# Editing a nanobody against a PqqD family protein

A phenylalanine on a β-strand marks the middle of the site studied here, on an HPr-rel-A system PqqD family protein from Alphaproteobacteria. Neighbouring strands, loops bearing aspartates and a helix surround it. The binder was a 121-residue nanobody, numbered sequentially along its chain.

Target sequence: MSSQIYRTDFPNQCRTHAIDGMTLIFHRPSGMTHFLDSPVPEMLALLGETPMSAAELSVSLCTRLEMPHDAEALAVVEARLAELIATGLVQAG

Starting nanobody: QVQLQESGGGLVQAGGSLRLSCAASGTILSKNIVGWYRQAPGKEREFVAAITRRGGTLYADSVKGRFTISRDNAKNTVYLQMNSLKPEDTAVYYCAVFIRRYSSMISPGYWGQGTQVTVSS

Modelled complex:
């Protein structure tokens, strides 16, 4: 069974600004703007370096954030990926 | 029903100034992140400026140093002061209120009808 691979056009098609502990992202292809909470900016940065599965992203994210690698972390990453897909910031495939 | 009303647009010479206003009933502007966007004919809508609930401000690079966003909570109004206007600033300007659409994301949820700004050379 193959794992689903996720990808993003971040940062190449995006502009970002940090403010009040959040990251504002402007996504040029959609014209959409979002204020993003952690861990979403970190997830986008990792996916922007290389496409990866949710499991791979969960491991990379937890390492970056110095957090334990467990099923709760994977569930959070999967939930955030679903939201990012709904907005068009991330694509499956 | 949320209604946002922009005003203050018009025709101005290059180098001039305009102040746009965004008004709403209730407290929606004081309780939320509010932004200004603009759309020139044949172009996609682009971000101009935003003000957070704590008063932090953010600007597109093309307008930094020339535009200032502010909020007057007593008047339930958000302003965009536009100085040193250029023909490239010609667009319909929209006020937007950001809402939390997802647990990790706050995005524009309510939009005004827009006000035309035209900068002649």
């Amino acid at each position: 069974m193959s794992s689903q691979i996720y990808r993003t056009d971040f940062p190449n098609q995006c502009r970002t600004h940090a403010i009040d502990g959040m990251t504002l992202i402007f996504h040029r292809p959609s014209g959409m703007t979002h204020f993003l909470d952690s861990p979403v900016p970190e997830m986008l940065a990792l996916l922007g370096e290389t496409p990866m599965s949710a499991a791979e992203l969960s491991v990379s994210l937890c390492t970056r954030l110095e957090m334990p690698h467990d099923a709760e972390a994977l569930a959070v990453v999967e939930a955030r990926l679903a939201e990012l897909i709904a907005t068009g910031l991330v694509q499956a495939g | 029903q949320v209604q946002l009303q922009e005003s203050g647009g018009g025709l101005v010479q290059a180098g001039g100034s305009l102040r746009l206003s965004c008004a709403a009933s209730g407290t929606i502007l004081s309780k939320n992140i509010v932004g200004w966007y603009r759309q020139a004919p044949g172009k996609e809508r682009e971000f101009v400026a935003a003000i957070t609930r704590r008063g932090g401000t953010l600007y597109a690079d093309s307008v930094k140093g020339r535009f200032t966003i502010s909020r007057d909570n007593a008047k339930n109004t958000v302003y965009l002061q536009m100085n040193s206007l250029k023909p490239e600033d010609t667009a319909v300007y929209y006020c937007a209120v950001f809402i939390r659409r997802y647990s990790s994301m706050i995005s524009p949820g309510y939009w005004g009808q827009g006000t035309q700004v035209t900068v002649s050379s």

All structures and changes in binding were computed from modelled interfaces, and none was measured. Each design was made from, and compared with, the best one so far, called the template.

Initially, the nanobody's CDR2 lay against target His17, Ile19, Asp20 and Leu24. CDR3 ran along target residues 33 to 37, including the central Phe35, and reached the helix carrying Arg80, Glu83 and Thr87.

## Arg100 to Phe

Changing Arg100 to Phe in CDR3 lowered predicted affinity. The arginine had formed a salt bridge with target Asp37, whereas the uncharged ring found no lasting partner. Nearby, binder Ser104 lost its hydrogen bond to target Glu83, and binder Met105 lost contact with target Leu84. An aromatic group probably had little to offer this acidic loop.

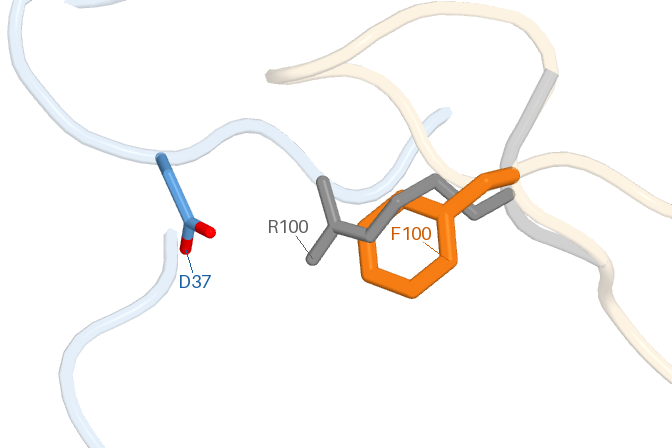
Arg100 to Phe beside target Asp37, with the old side chain in gray, the new one in orange and target residues in blue. Dashes in these pictures mark polar contacts in a single prediction; the text goes by what most predictions agree on, which may be fewer bonds.

## Pro108 to Glu

With Pro108 changed to Glu, the modelled interface deteriorated sharply. This CDR3 proline had only grazed target Thr33, yet the variant could not be placed on the target with confidence. Proline restricts the backbone, so it may have mattered through the shape of the loop.

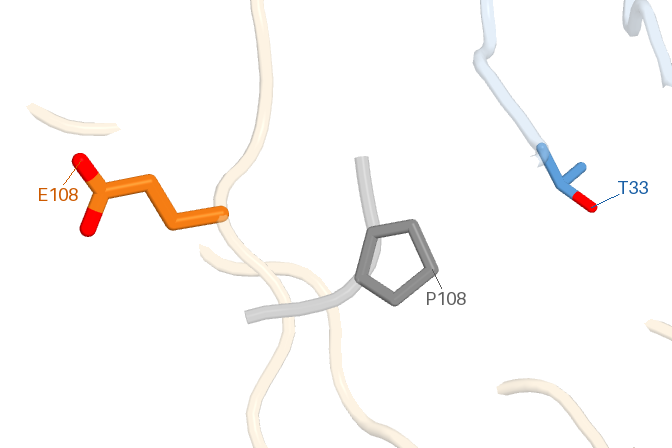
Pro108 to Glu near target Thr33, with the variant laid onto the template's pose.

## Arg54 to Asn

The CDR2 edit Arg54 to Asn was predicted to be harmless, though it brought no gain. Arginine had rested against target Asp20, which the shorter asparagine scarcely reached. Despite the opposite charges, that contact apparently contributed little, and the template kept its arginine.

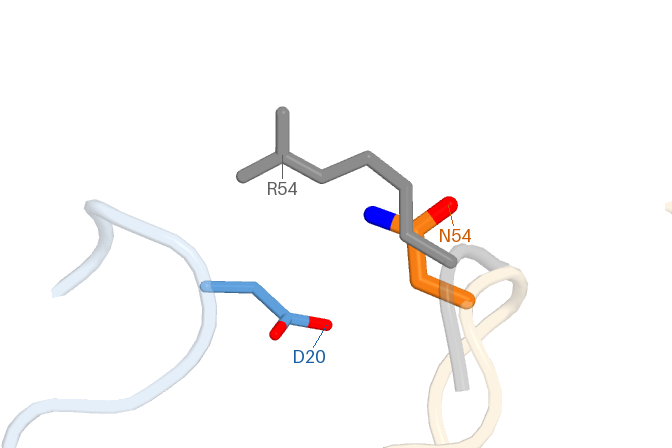
Arg54 to Asn beside target Asp20.

## Leu58 to Val

Predicted affinity rose when Leu58 was changed to Val in CDR2. Valine kept leucine's contacts with target His17 and Leu24 and added Ile19, suggesting that a compact, branched side chain fitted this largely nonpolar patch better. The gain came even though binder Ser103 and Ser104 lost hydrogen bonds to target Glu83, and binder Met105 left target Leu84. This design became the template.

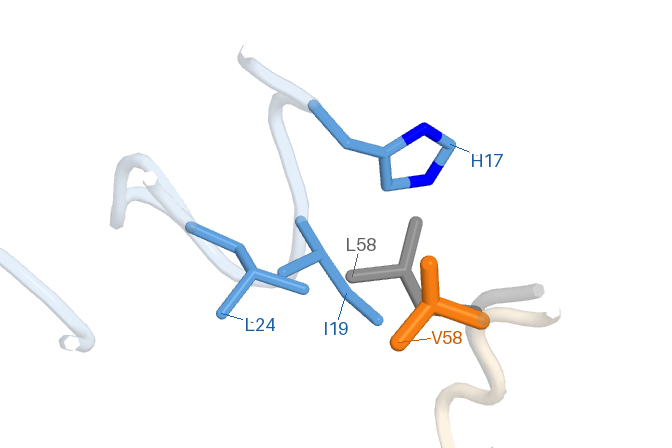
Leu58 to Val among target His17, Ile19 and Leu24.

## Arg100 to Tyr

Arg100 to Tyr was predicted to be harmful. The salt bridge with target Asp37 gave way to a glancing contact. Tyrosine's hydroxyl can donate a hydrogen bond, but it made none to the aspartate. As with phenylalanine, a neutral ring seemed a poor substitute for the flexible, positive arginine.

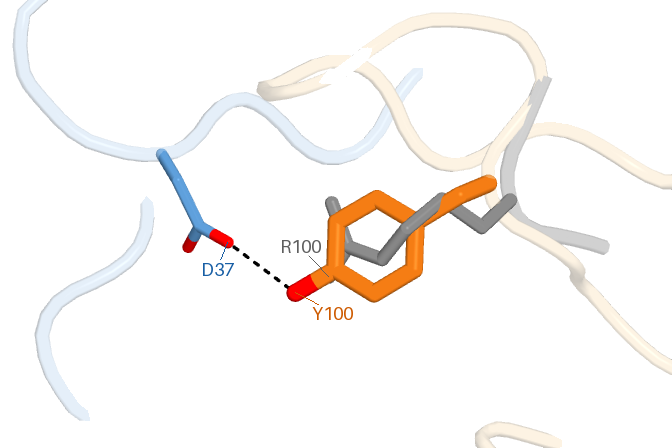
Arg100 to Tyr beside target Asp37.

## Tyr102 to Arg

Changing Tyr102 to Arg in CDR3 made predicted affinity fall. Tyrosine had lain across Glu83 and Thr87 of the target helix, while arginine touched only Glu83 and formed no salt bridge. Binder Ser103 and Ser104 regained their hydrogen bonds to that glutamate without rescuing the design. The ring's fit along the helix probably counted for more than complementary charge.

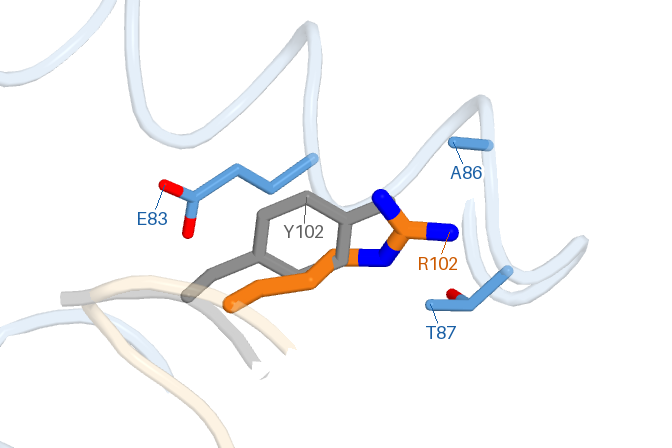
Tyr102 to Arg against target Glu83, Ala86 and Thr87.

## Ser107 to Asn

The modelled interface became far poorer with Ser107 changed to Asn in CDR3. Serine had hydrogen-bonded to target His34. Asparagine kept that bond and added one to the backbone of target Thr33, so the contacts did not explain the loss. The larger amide may have been hard to accommodate so close to the strand.

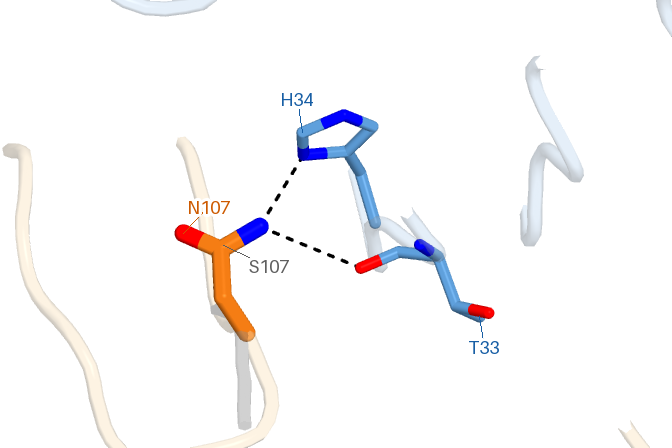
Ser107 to Asn beside target Thr33 and His34.

## Ser104 to Pro

Ser104 to Pro, also in CDR3, caused a steep fall in predicted affinity. Proline retained the backbone hydrogen bond with target Asp37 and the packing against Asp37 and Val40, and it also reached target Arg80. However, binder Ser103 lost its hydrogen bond to that arginine. The rigid ring may have forced an unfavourable shape on this stretch.

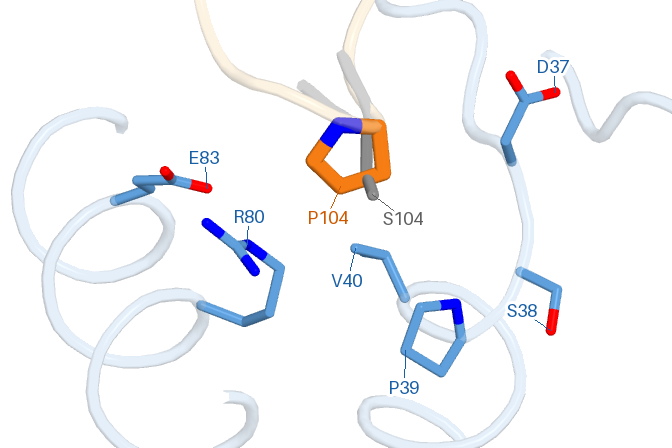
Ser104 to Pro near target Asp37, Val40 and Arg80.

## Met105 to Tyr

The CDR3 edit Met105 to Tyr was predicted to be very harmful. Both side chains lay against target His34, Leu36 and Thr87, between strand and helix. Tyrosine added a hydrogen bond to His34, while binder Ser107 lost its own bond to that histidine. A flexible, nonpolar chain probably suited this space better than a bulky ring with a competing hydroxyl.

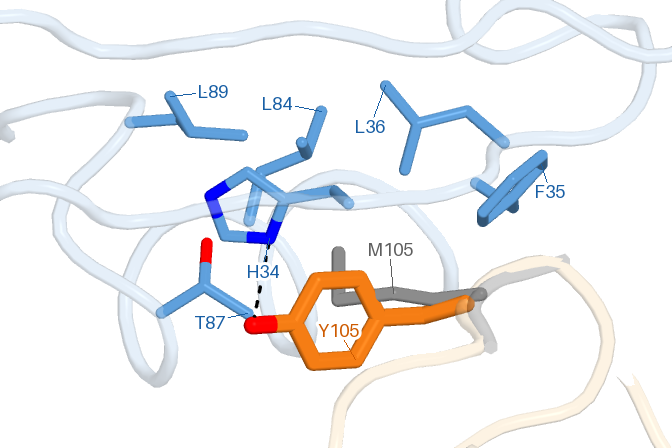
Met105 to Tyr among target His34, Leu36 and Thr87.

## Ile33 to Val

Predicted affinity fell after Ile33 was shortened to Val in CDR1. Both residues packed against target Phe35, and no contact was lost outright. Valine has one carbon fewer, so it may simply have covered the aromatic ring less completely.

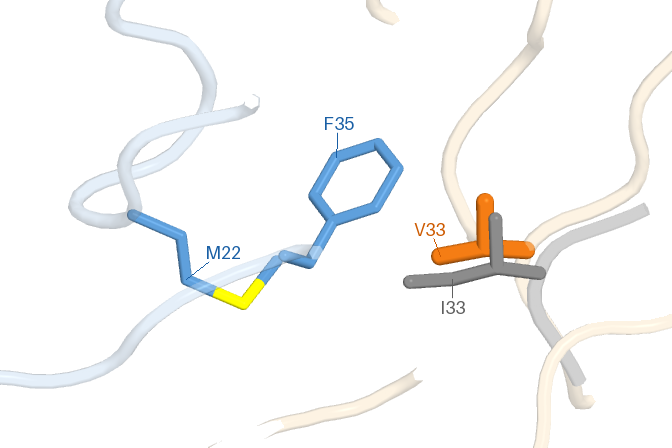
Ile33 to Val near target Met22 and Phe35.

## Ile106 to Lys

Changing Ile106 to Lys in CDR3 improved the modelled interface. The backbone hydrogen bond with target Phe35 persisted, while binder Arg100 lost its salt bridge to target Asp37, showing that this pairing was dispensable here. The contacts offered no clear reason for the gain, although a positive charge may have suited the acidic surroundings. Lys106 joined Val58 in the template.

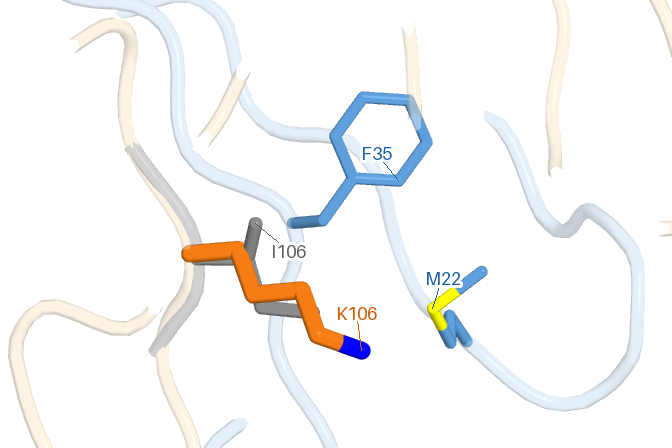
Ile106 to Lys near target Met22 and Phe35.

## Thr52 to Asp with Ser103 to Thr

Together, Thr52 to Asp in CDR2 and Ser103 to Thr in CDR3 lowered predicted affinity greatly. No reliable pose emerged. In the template, Thr52 had packed against target Ile19 and hydrogen-bonded to Asp20, and Ser103 had bonded to target Arg80. Repulsion between the new aspartate and Asp20 was a plausible cause, but the edits were not tested separately.

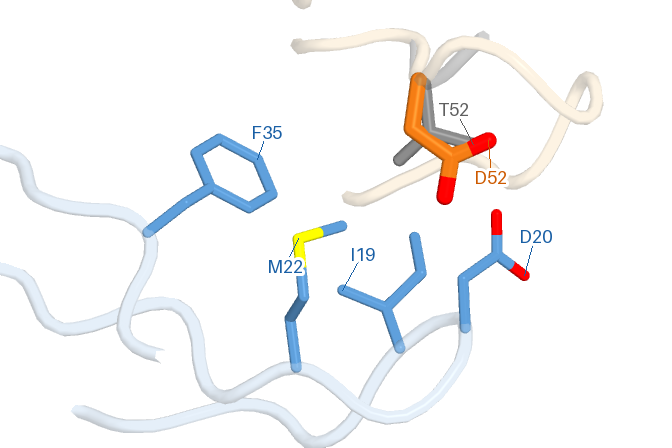
Thr52 to Asp near target Ile19 and Asp20, with the variant laid onto the template's pose.

## Pro108 to Tyr

Pro108 to Tyr made the modelled interface much worse. Tyrosine packed against target Met32 and Thr33, going well beyond proline's light touch, and binder Lys106 gained a salt bridge with target Asp37. Elsewhere, binder Ala50 lost contact with target Phe35, and binder Val58 with target Leu24. Taken with the glutamate result, this suggested that proline helped seat the nanobody as a whole.

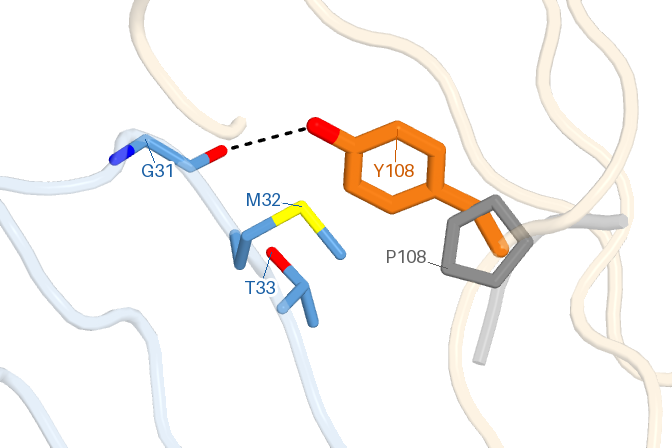
Pro108 to Tyr beside target Gly31, Met32 and Thr33.

## Ser104 to Gly

Predicted affinity hardly moved when Ser104 was changed to Gly. Packing against target Asp37 disappeared, but the backbone hydrogen bond to it remained. Binder Lys106 formed a salt bridge with that aspartate, while binder Ser103 released target Arg80. Given the proline result, this position seemed to need backbone freedom more than a side chain. The template retained serine.

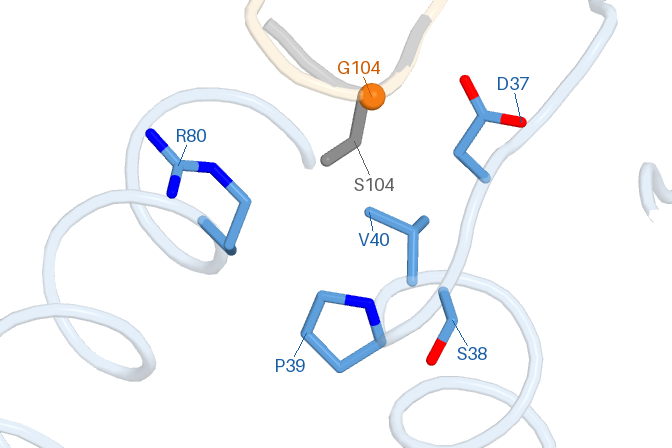
Ser104 to Gly near target Asp37, Val40 and Arg80.

## Gly56 to Ser with Ser103 to Glu

The pairing of Gly56 to Ser in CDR2 with Ser103 to Glu in CDR3 was predicted to be helpful. Where glycine had only brushed the target, Ser56 packed against Ile19 and hydrogen-bonded to Asp20. Glu103 lost serine's bond to target Arg80 and made only faint contact with Arg80 and Glu83. Although the new contacts lay in CDR2, neither edit could be credited alone. Both entered the template.

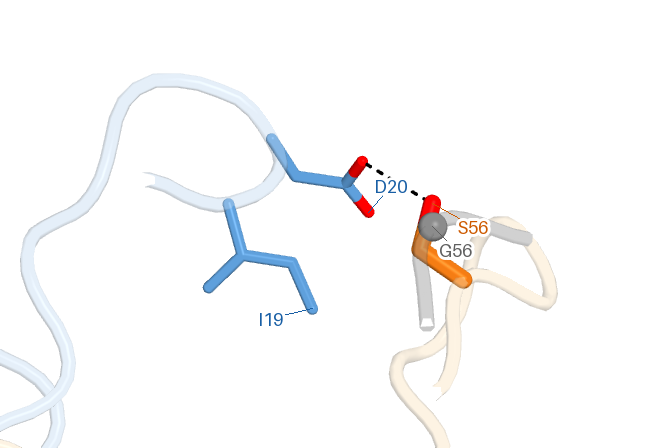
Gly56 to Ser beside target Ile19 and Asp20.

## Tyr102 to Trp

With Tyr102 enlarged to Trp, predicted affinity dropped sharply. Tryptophan stayed on target Glu83 but exchanged Thr87 for Ala86. Arginine had also lost Thr87, so both results pointed to a specific fit of tyrosine along the helix, which aromatic character alone did not reproduce.

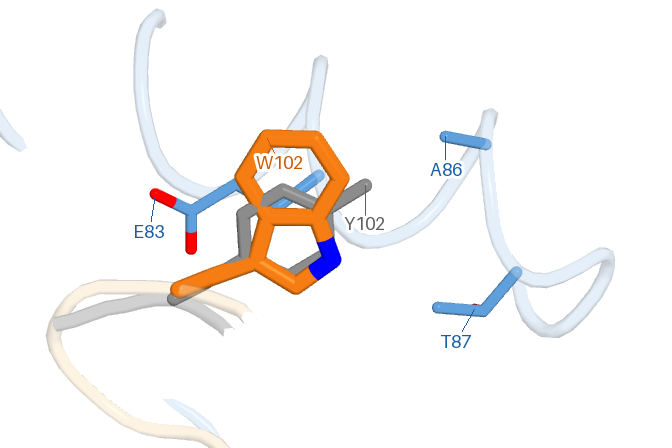
Tyr102 to Trp against target Glu83, Ala86 and Thr87.

## Glu103 to Gly

Glu103 to Gly was predicted to be strongly harmful. Only a marginal contact with target Arg80 disappeared, and binder Arg100 recovered its salt bridge with target Asp37, so the contacts accounted poorly for so large a loss. Since serine and glutamate had both served here, glycine may have left the loop too flexible.

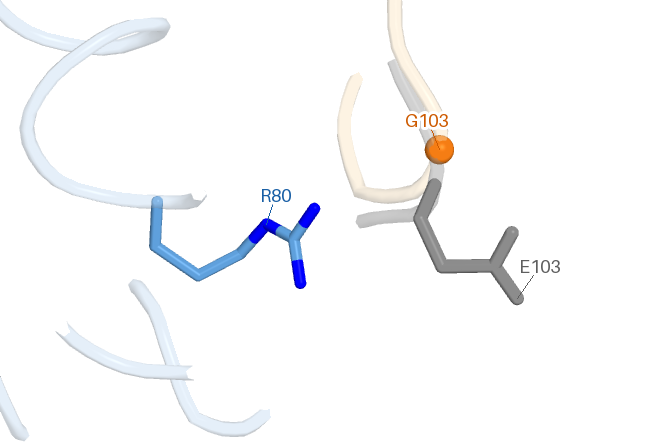
Glu103 to Gly near target Arg80.

## Val58 to Leu with Met105 to Pro

Combining Val58 to Leu with Met105 to Pro severely degraded the modelled interface. The pose became uncertain, so the new residues' contacts could not be assigned. Leucine reversed an earlier gain, and proline removed the methionine that had lain against target His34, Leu36 and Thr87. Because leucine had been compatible with the starting pose, proline was the likelier cause, though it was never tested alone.

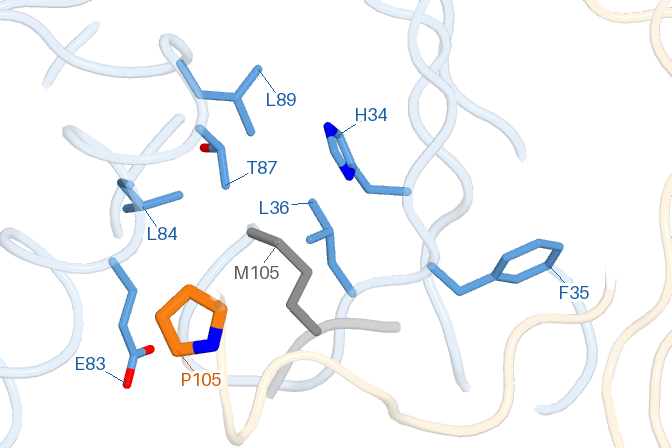
Met105 to Pro near target His34, Leu36 and Thr87, with the variant laid onto the template's pose.

## What the target wants from a binder

The best design carried Gly56 to Ser, Leu58 to Val, Ser103 to Glu and Ile106 to Lys. Its interface was modelled with confidence, and its predicted affinity was far higher than at the start.

Final nanobody: QVQLQESGGGLVQAGGSLRLSCAASGTILSKNIVGWYRQAPGKEREFVAAITRRGSTVYADSVKGRFTISRDNAKNTVYLQMNSLKPEDTAVYYCAVFIRRYESMKSPGYWGQGTQVTVSS

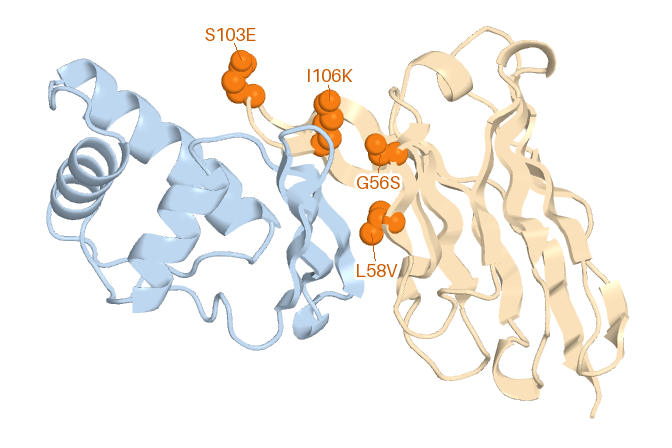
The final complex, with the target in pale blue, the binder in pale orange and the side chains that differ from the start as orange spheres.

The predictions favoured a CDR3 whose backbone bonded to target Asp37 and Phe35 through positions 104 and 106. They favoured Ser or Gly at 104, flexible Met at 105, Lys at 106, small polar Ser at 107 and Pro at 108, with Tyr102 lying along the target helix. In CDR1, Ile33 was preferred to valine against target Phe35.

In CDR2, they favoured compact Val58 on the patch around target Ile19, and hydroxyls at 52 and 56 facing target Asp20, although Ser56 was only assessed alongside Glu103. Position 54 tolerated a neutral residue. Binder Tyr37, Phe47, Asp61 and Phe98 also contacted the target but went untested.

The changes to avoid were aromatic rings at 100, 105 and 108, Arg or Trp at 102, Gly at 103, Pro at 104, Asn at 107 and Glu at 108, and probably Asp at 52 and Pro at 105. Extra contacts often accompanied lower predicted affinity, and preserving the fit of CDR3 appeared to matter more than adding bonds.